The starting design was a 116-residue nanobody modelled against a bacterial NIPSNAP domain-containing protein, where it lay across two helical stretches and an adjoining loop. All structures and effects on binding described here were computed, and none was tested experimentally.

Target sequence: MLVEQRTYDIDPGIPLPEFLDNYESLGLPAQKRILEGFLGYFTTEFGTQNQVRHFWAFRDLEDRRRRRAELAADPDWQACIKVVRPMIIRWDNTIMYPTGFSPIRELPVAPTEPLTAFSYGQTP

Starting nanobody sequence: QLQLVESGGGLVQAGGSLRLSCTASGSYVGMGWFRQGPGKEREFVAYITAHTGRTYYADSVKGRFTISRDNAKNTLYLQMNSLKSEDTAVYYCAAEKIRSRGPHVWGKGTRVTVSS

Computed backbone of the complex, before any changes:
């Protein structure tokens, strides 16, 4: 199993909700269906502003290559990138491997509650 | 309820111009035009975002087509200039909902035929 982190720096002239709402509406359903291993999609509190980071699990590099080729051919995804790609001023990706103590370290990834329930600002 | 009403299709000679209109009601994150040519899959043409009004185009129509919106009339326009036979298609107005729980709302389509 491997994890891909994708980092997008969004044009400062574009409100982050505009990027996120159009991404979710136009392309995220196709992306989730074709890649399957969706782990999360995050914004930054500190550090680089107007940035998103999103994470995807794959079996191996060949699985990633095959699924990304299928995604690139998907009409809904193609419409999405025509809209959201011009909003992105810099992008980067990193391929990573989970450690033995990672709660997410094998496929299939859980589609619901992770290994530990988390309620921000609350105690059990 | 989101409803789309489109008009402006017709027969036009190559090199000619046509303007499509689409009246929409309700809330959305953006609106656009898609088209489907004979025996082809539906393809993206143009899109305008609700927040900033930024516009986006398919490479095949850049410089020839212009999407615009009249907020007072809730009307989306597609100005199509320098039409080519390859532009022959049914053109669909579409709106992208803030909550994407179902299919996006599509118009019934308006036919554009470009004769050579």
């Amino acid at each position: 199993m491997l994890v891909e982190q994708r980092t997008y720096d969004i044009d400062p002239g574009i409100p982050l909700p505009e990027f996120l709402d159009n991404y979710e509406s136009l392309g995220l359903p196709a992306q989730k269906r074709i890649l399957e291993g969706f782990l999360g999609y995050f914004t930054t509190e500190f550090g680089t502003q107007n940035q998103v980071r999103h994470f995807w699990a794959f079996r191996d590099l060949e699985d990633r290559r095959r699924r990304r080729a299928e995604l690139a051919a998907d009409p809904d995804w193609q419409a999405c990138i025509k809209v959201v790609r011009p909003m992105i001023i810099r992008w980067d990706n990193t391929i990573m491997y989970p450690t033995g103590f990672s709660p997410i370290r094998e496929l299939p990834v859980a589609p619901t509650e992770p290994l530990t329930a988390f309620s921000y600002g609350q105690t059990p | 309820q989101l409803q789309l009403v489109e008009s402006g299709g017709g027969l036009v000679q190559a090199g000619g111009s046509l303007r499509l209109s689409c009246t929409a009601s309700g809330s959305y994150v953006g609106m656009g035009w898609f088209r489907q040519g004979p025996g082809k899959e539906r393809e993206f043409v143009a899109y305008i975002t609700a927040h900033t009004g930024r516009t986006y185009y398919a490479d095949s129509v850049k410089g020839r087509f212009t999407i615009s919106r009249d907020n007072a009339k809730n009307t989306l326009y597609l100005q199509m200039n320098s039409l080519k036979s390859e532009d022959t298609a049914v053109y669909y107005c579409a709106a992208e909902k803030i909550r994407s729980r179902g299919p996006h709302v599509w118009g019934k389509g308006t036919r554009v035929t470009v004769s050579s």

Residues were numbered sequentially along each chain, without an antibody numbering scheme. On the first helical stretch, binder residues Thr49, His51 and Thr52 gathered around target Glu18, while Val29, Tyr47 and Glu96 covered target Asp21, Asn22, Ser25 and Leu26. On the second, binder Phe34, Phe44 and Tyr56 rested on a surface formed by Ala79, Lys82, Val83 and Pro86, and binder Asp59 made a salt bridge with Lys82. Binder Arg54 reached the target loop at Gly13 and Ile14.

The first design, H104R, was scored as beneficial to predicted binding. Binder His104 had only grazed target Ser25, whereas the arginine formed a salt bridge with target Asp76 and a hydrogen bond to the backbone of Leu26. Binder Lys97 also gained a backbone hydrogen bond to Ser25. A long, positively charged side chain appeared to suit a position within reach of both helical stretches, and this design became the current lead.

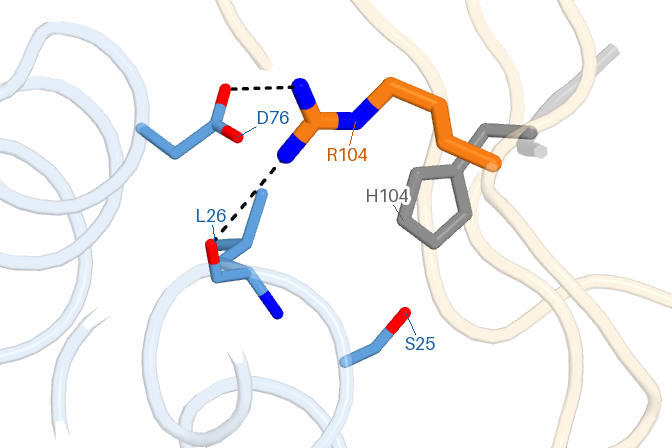
H104R beside target Ser25, Leu26 and Asp76, with the old side chain in gray, the new one in orange and target residues in blue. Here and below, any dashes link polar atoms that lie close in one sampled model; the text counts only contacts that most of the models share.

In simulations of the complex, the S100R variant was predicted to bind about as favorably as the current lead. Binder Ser100 had made marginal contact with target Glu24, and the arginine found no lasting partner. An opposite charge nearby was evidently not enough to produce a salt bridge, and serine was retained.

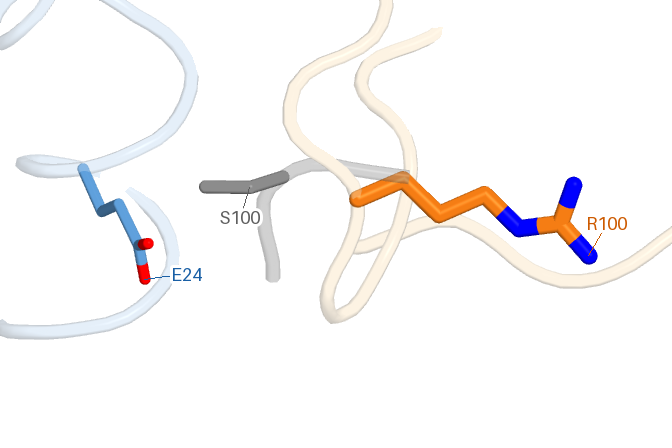
S100R shown with target Glu24.

For the binder carrying Y56I, predicted association was strongly disfavored relative to the current lead. In the lead, binder Tyr56 lay against target Val83, Pro86 and Met87; with isoleucine, the complex could not be modelled reliably. Although hydrophobic, the shorter, branched side chain probably could not cover this patch as a broad aromatic ring did.

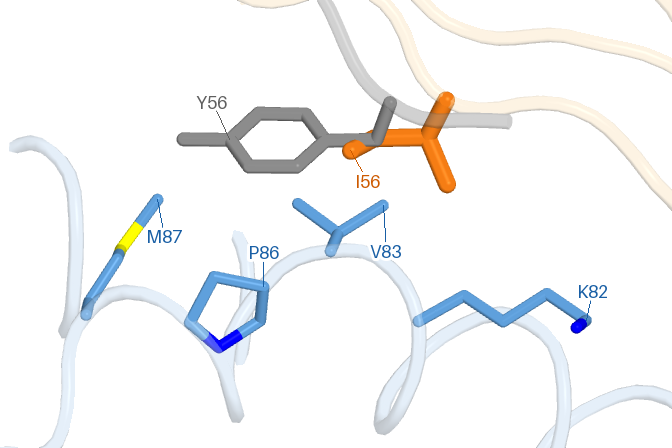
Y56I shown with target Lys82, Val83, Pro86 and Met87.

R104T was predicted to weaken binding greatly. Threonine had neither the charge to pair with target Asp76 nor the length with which binder Arg104 had reached the Leu26 backbone. No dependable binding arrangement emerged, so the loss of those interactions was a likely explanation that could not be inspected directly.

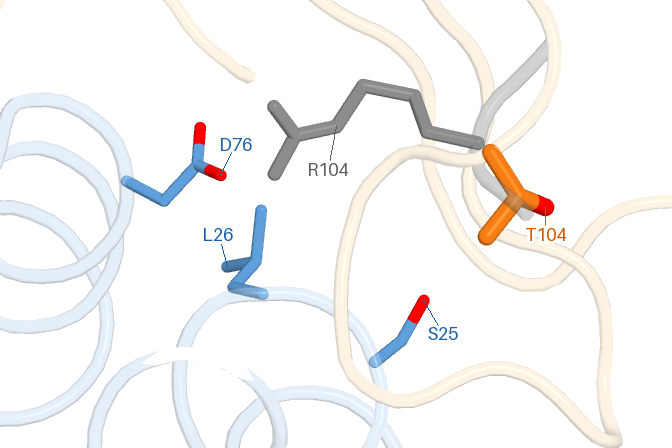
R104T laid onto the earlier design's pose, with target Ser25, Leu26 and Asp76.

The Y56Q variant was scored as highly detrimental to modelled binding, and its placement on the target was uncertain. Glutamine put a flexible, polar amide where the binder's ring had met the nonpolar side chains of target Val83, Pro86 and Met87. Together with the isoleucine result, this suggested a need for the size and flat face of tyrosine.

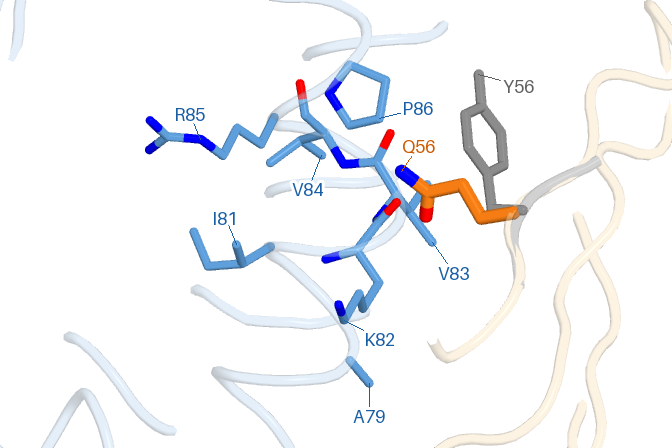
Y56Q laid onto the earlier design's pose, with target residues including Lys82, Val83 and Pro86.

In simulations, the T49Q variant was predicted to bind far less favorably than the current lead. Binder Thr49 had both pressed against target Glu18 and hydrogen-bonded to it, while the variant gave no convincing complex. Glutamine can also donate hydrogen bonds, but its greater length may have misplaced the donor in a space shared with binder residues 51 and 52.

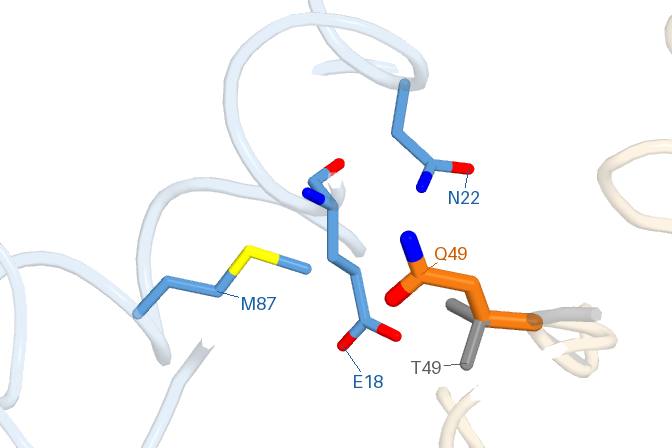
T49Q laid onto the earlier design's pose, with target Glu18, Asn22 and Met87.

For the binder carrying R104F, computed association was heavily disfavored, and no well-defined pose was obtained. Phenylalanine preserved bulk, but its side chain could reproduce neither the salt bridge to target Asp76 nor the hydrogen bond to the Leu26 backbone. Arginine had thus outperformed histidine, threonine and phenylalanine, which pointed to its combination of charge and reach.

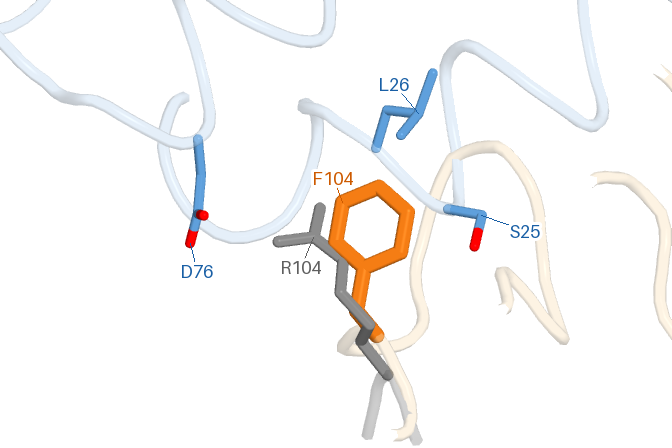
R104F laid onto the earlier design's pose, with target Ser25, Leu26 and Asp76.

Y47L sharply weakened predicted binding. Binder Tyr47 had spanned the two helical stretches, touching target Asn22, Leu26 and Val83 and hydrogen-bonding to Asn22. The leucine variant could not be positioned with confidence. Leucine kept some hydrophobic character but removed the ring and hydroxyl together, so either loss could have been responsible. The current lead still carried H104R alone.

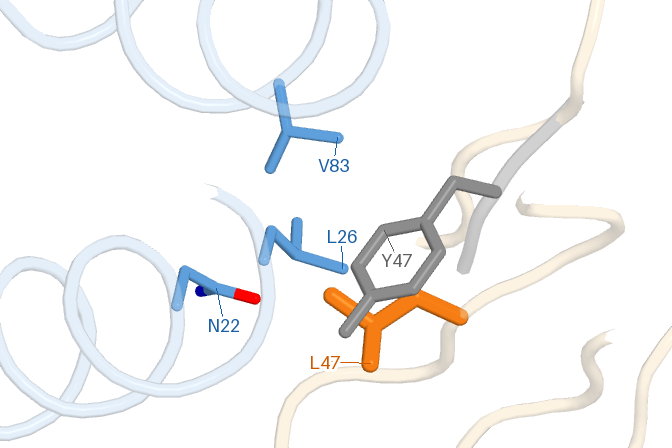
Y47L shown with target Asn22, Leu26 and Val83.

The H51R variant was scored as beneficial in the models. Like the histidine before it, binder Arg51 lay against target Pro15 and Glu18, but it also formed a salt bridge with Asp21. Binder Arg104 lost its hydrogen bond to the backbone of target Leu26, a cost apparently outweighed by the new charge pair on this acidic face. The mutation joined H104R in the current lead.

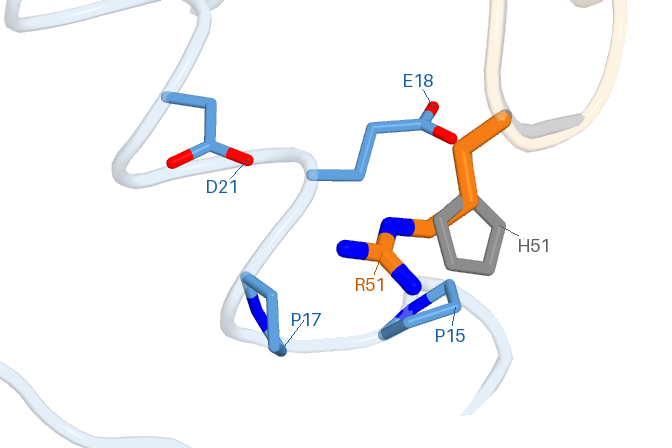
H51R shown with target Pro15, Pro17, Glu18 and Asp21.

In simulations of the complex, the E96Y variant was predicted to bind more favorably than the current lead. Binder Glu96 had contacted target Ser25 and Leu26 and hydrogen-bonded to the serine; tyrosine kept both contacts but gave up the bond. The ring may have been a better neighbor for leucine, and removing a negative charge near an acidic surface may also have helped, although the contacts alone did not establish the cause. E96Y was carried forward with both arginines.

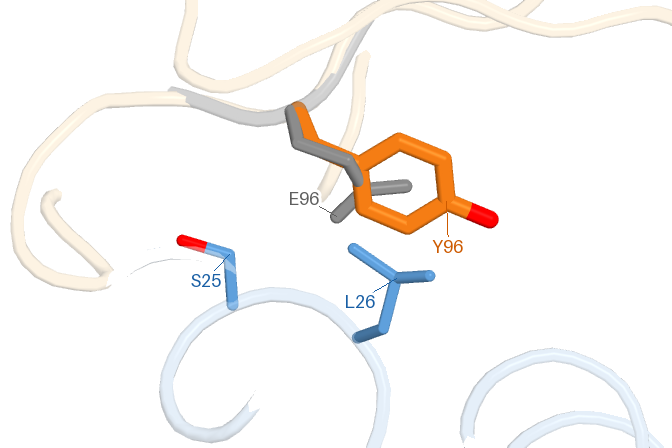
E96Y shown with target Ser25 and Leu26.

For the binder carrying S100E, predicted association was disfavored relative to this new lead. Binder Ser100 now rested against target Glu24, whereas glutamate kept no persistent contact. Repulsion between the two carboxylates was a plausible cause, and would explain why arginine, which also lacked a partner, had been tolerated earlier.

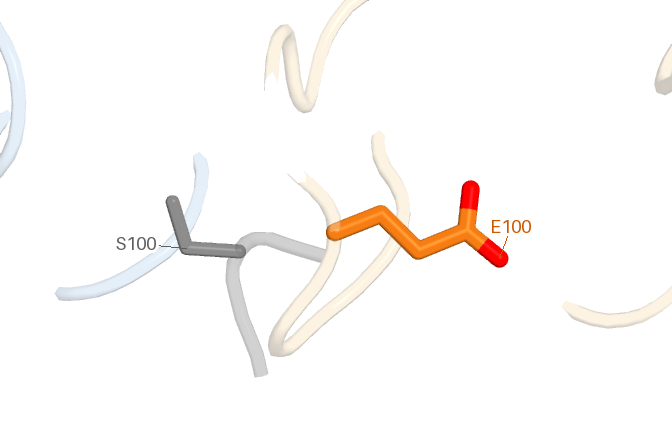
S100E, with the old binder laid onto the new pose and no target residue close enough to be drawn.

V29H was predicted to weaken binding severely. Binder Val29 had sat against target Asp21 and Asn22, but histidine retained only Asp21. Elsewhere, binder Arg51 shifted from target Pro15 to Pro17, binder Arg54 lost contact with Ile14, and binder Lys97 lost its backbone hydrogen bond to Ser25. These scattered changes suggested that the larger ring disturbed the fit along the helix and loop.

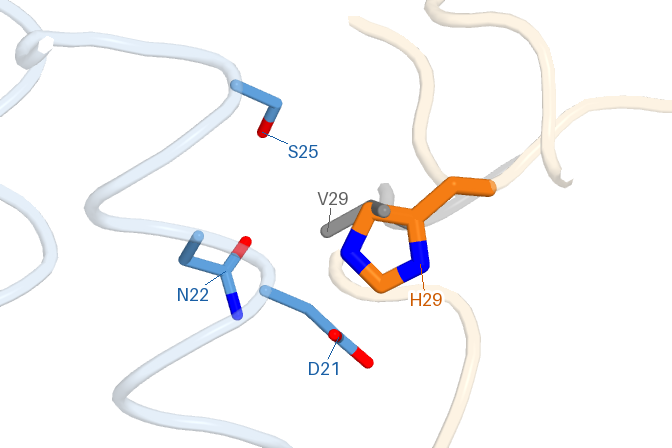
V29H shown with target Asp21, Asn22 and Ser25.

The R51S variant was scored as very detrimental to predicted binding and yielded no trustworthy complex. Being short and uncharged, serine could not replace the salt bridge from binder Arg51 to target Asp21, and it probably surrendered much of the contact with Pro15 and Glu18 that even histidine had provided.

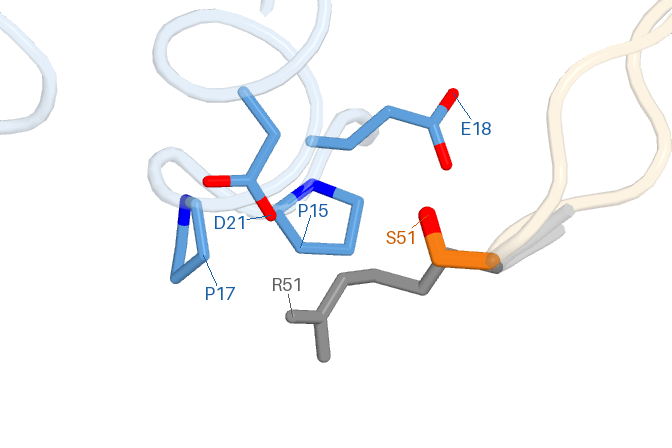
R51S laid onto the earlier design's pose, with target Pro15, Pro17, Glu18 and Asp21.

In simulations, the Y47A variant was predicted to bind much less favorably than the current lead. Alanine maintained none of the contacts that binder Tyr47 had made with target Asn22, Leu26 and Val83, and the nanobody adopted a different pose. As with leucine, the result was consistent with tyrosine holding the binder in register across both helical stretches.

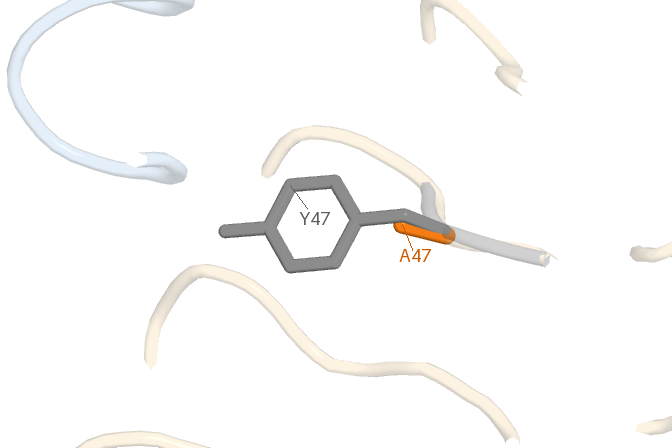
Y47A, with the old binder laid onto the new pose and no target residue near enough to be drawn.

For the binder carrying R99N, modelled association was strongly disfavored. Binder Arg99 had only brushed target Glu24 and Ser25; asparagine still brushed Glu24, while binder Tyr56 lost its contact with target Met87. These small changes did not account for so large a penalty. Longer-range attraction to the acidic helix, or an influence on the binder's own loop, remained possible roles for the arginine.

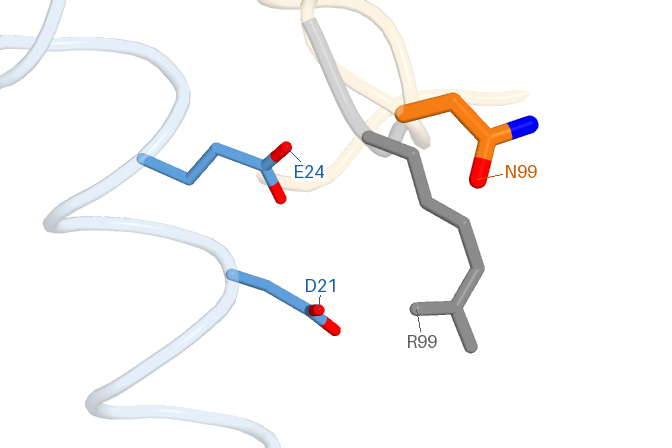
R99N shown with target Asp21 and Glu24.

V29N greatly weakened computed binding and left the binding geometry unresolved. Asparagine is not much larger than valine and might seem a natural partner for target Asp21 and Asn22. Binder Val29, however, had met those residues through close packing, and a polar amide may have paid the cost of shedding water without finding a compensating hydrogen bond.

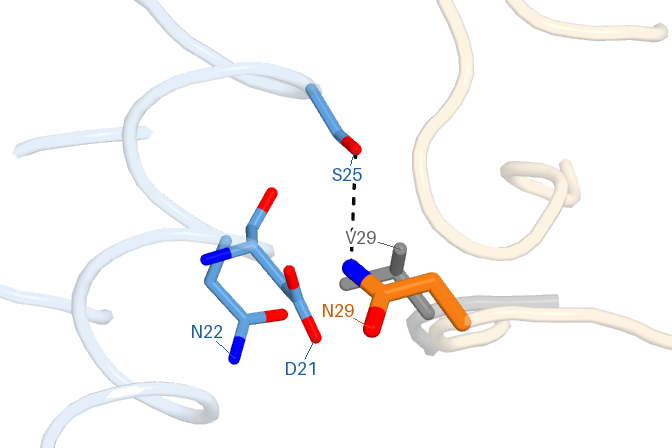
V29N shown with target Asp21, Asn22 and Ser25.

The R54L variant was scored as highly detrimental in the predictions. Leucine preserved the contact with target Ile14 but lost the hydrogen bond that binder Arg54 had made to the Gly13 backbone. Binder Phe34 and Phe44 both left target Ala79, and binder Arg51 exchanged Pro15 for Pro17. New hydrogen bonds involving backbone atoms, from binder Arg51 to target Glu18 and binder Tyr56 to target Val83, did not compensate. The arginine's hold on the loop may therefore have helped to seat the whole binder.

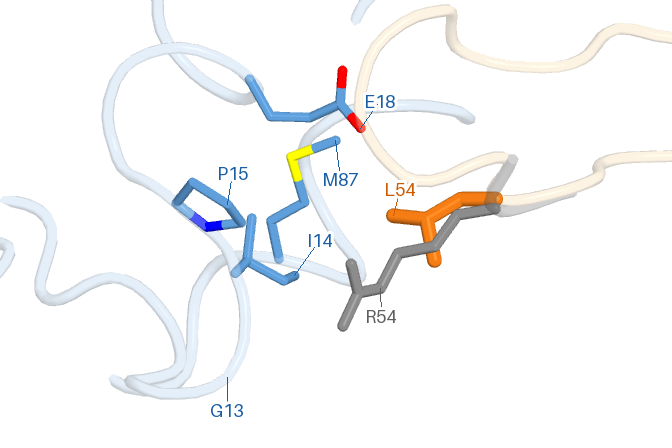
R54L shown with target Gly13, Ile14, Pro15, Glu18 and Met87.

In simulations, the V29S variant was predicted to bind far less favorably than the current lead and settled into no reliable orientation. Serine offered less surface than binder Val29 had presented to target Asp21 and Asn22. Since larger, similar-sized and smaller polar replacements had all fared badly, this position seemed to favor a compact, nonpolar side chain.

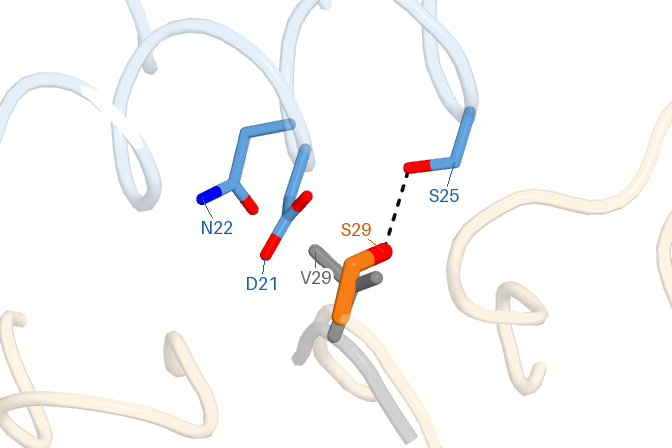
V29S shown with target Asp21, Asn22 and Ser25.

The best design in the series combined H51R, E96Y and H104R. It ranked far above the starting design in predicted binding, and its interface was modelled with moderate confidence.

Final nanobody sequence: QLQLVESGGGLVQAGGSLRLSCTASGSYVGMGWFRQGPGKEREFVAYITARTGRTYYADSVKGRFTISRDNAKNTLYLQMNSLKSEDTAVYYCAAYKIRSRGPRVWGKGTRVTVSS

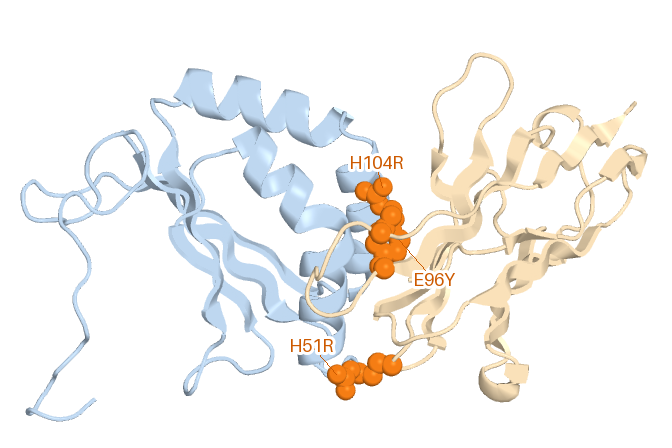
The whole final complex, with the target in pale blue, the binder in pale orange and the side chains changed by H51R, E96Y and H104R as orange spheres.

Overall, the predictions favored a binder that covered the target's nonpolar surface with aromatic rings and met its acidic residues with well-placed arginines. Binder Tyr47 joined the two helical stretches, Tyr56 covered target Val83, Pro86 and Met87, and Tyr96 lay over target Ser25 and Leu26. Binder Arg51 and Arg104 paired with target Asp21 and Asp76, respectively, while Arg54 held the backbone of the target loop. Compact side chains were preferred at two binder positions, a nonpolar valine at 29 and a threonine at 49 that hydrogen-bonded to target Glu18. Binder Phe34, Phe44 and Thr52 also lined the interface, although their requirements were not tested.

The models argued against replacing binder Tyr47 or Tyr56 with smaller, nonaromatic residues, making position 29 polar, lengthening Thr49, or placing glutamate at 96 or 100. They also favored keeping the arginines at 51, 54, 99 and 104, even though Arg99 scarcely met the target. Adding another at position 100 brought no predicted gain, so the value of a positive charge against this target appeared to depend on where it sat.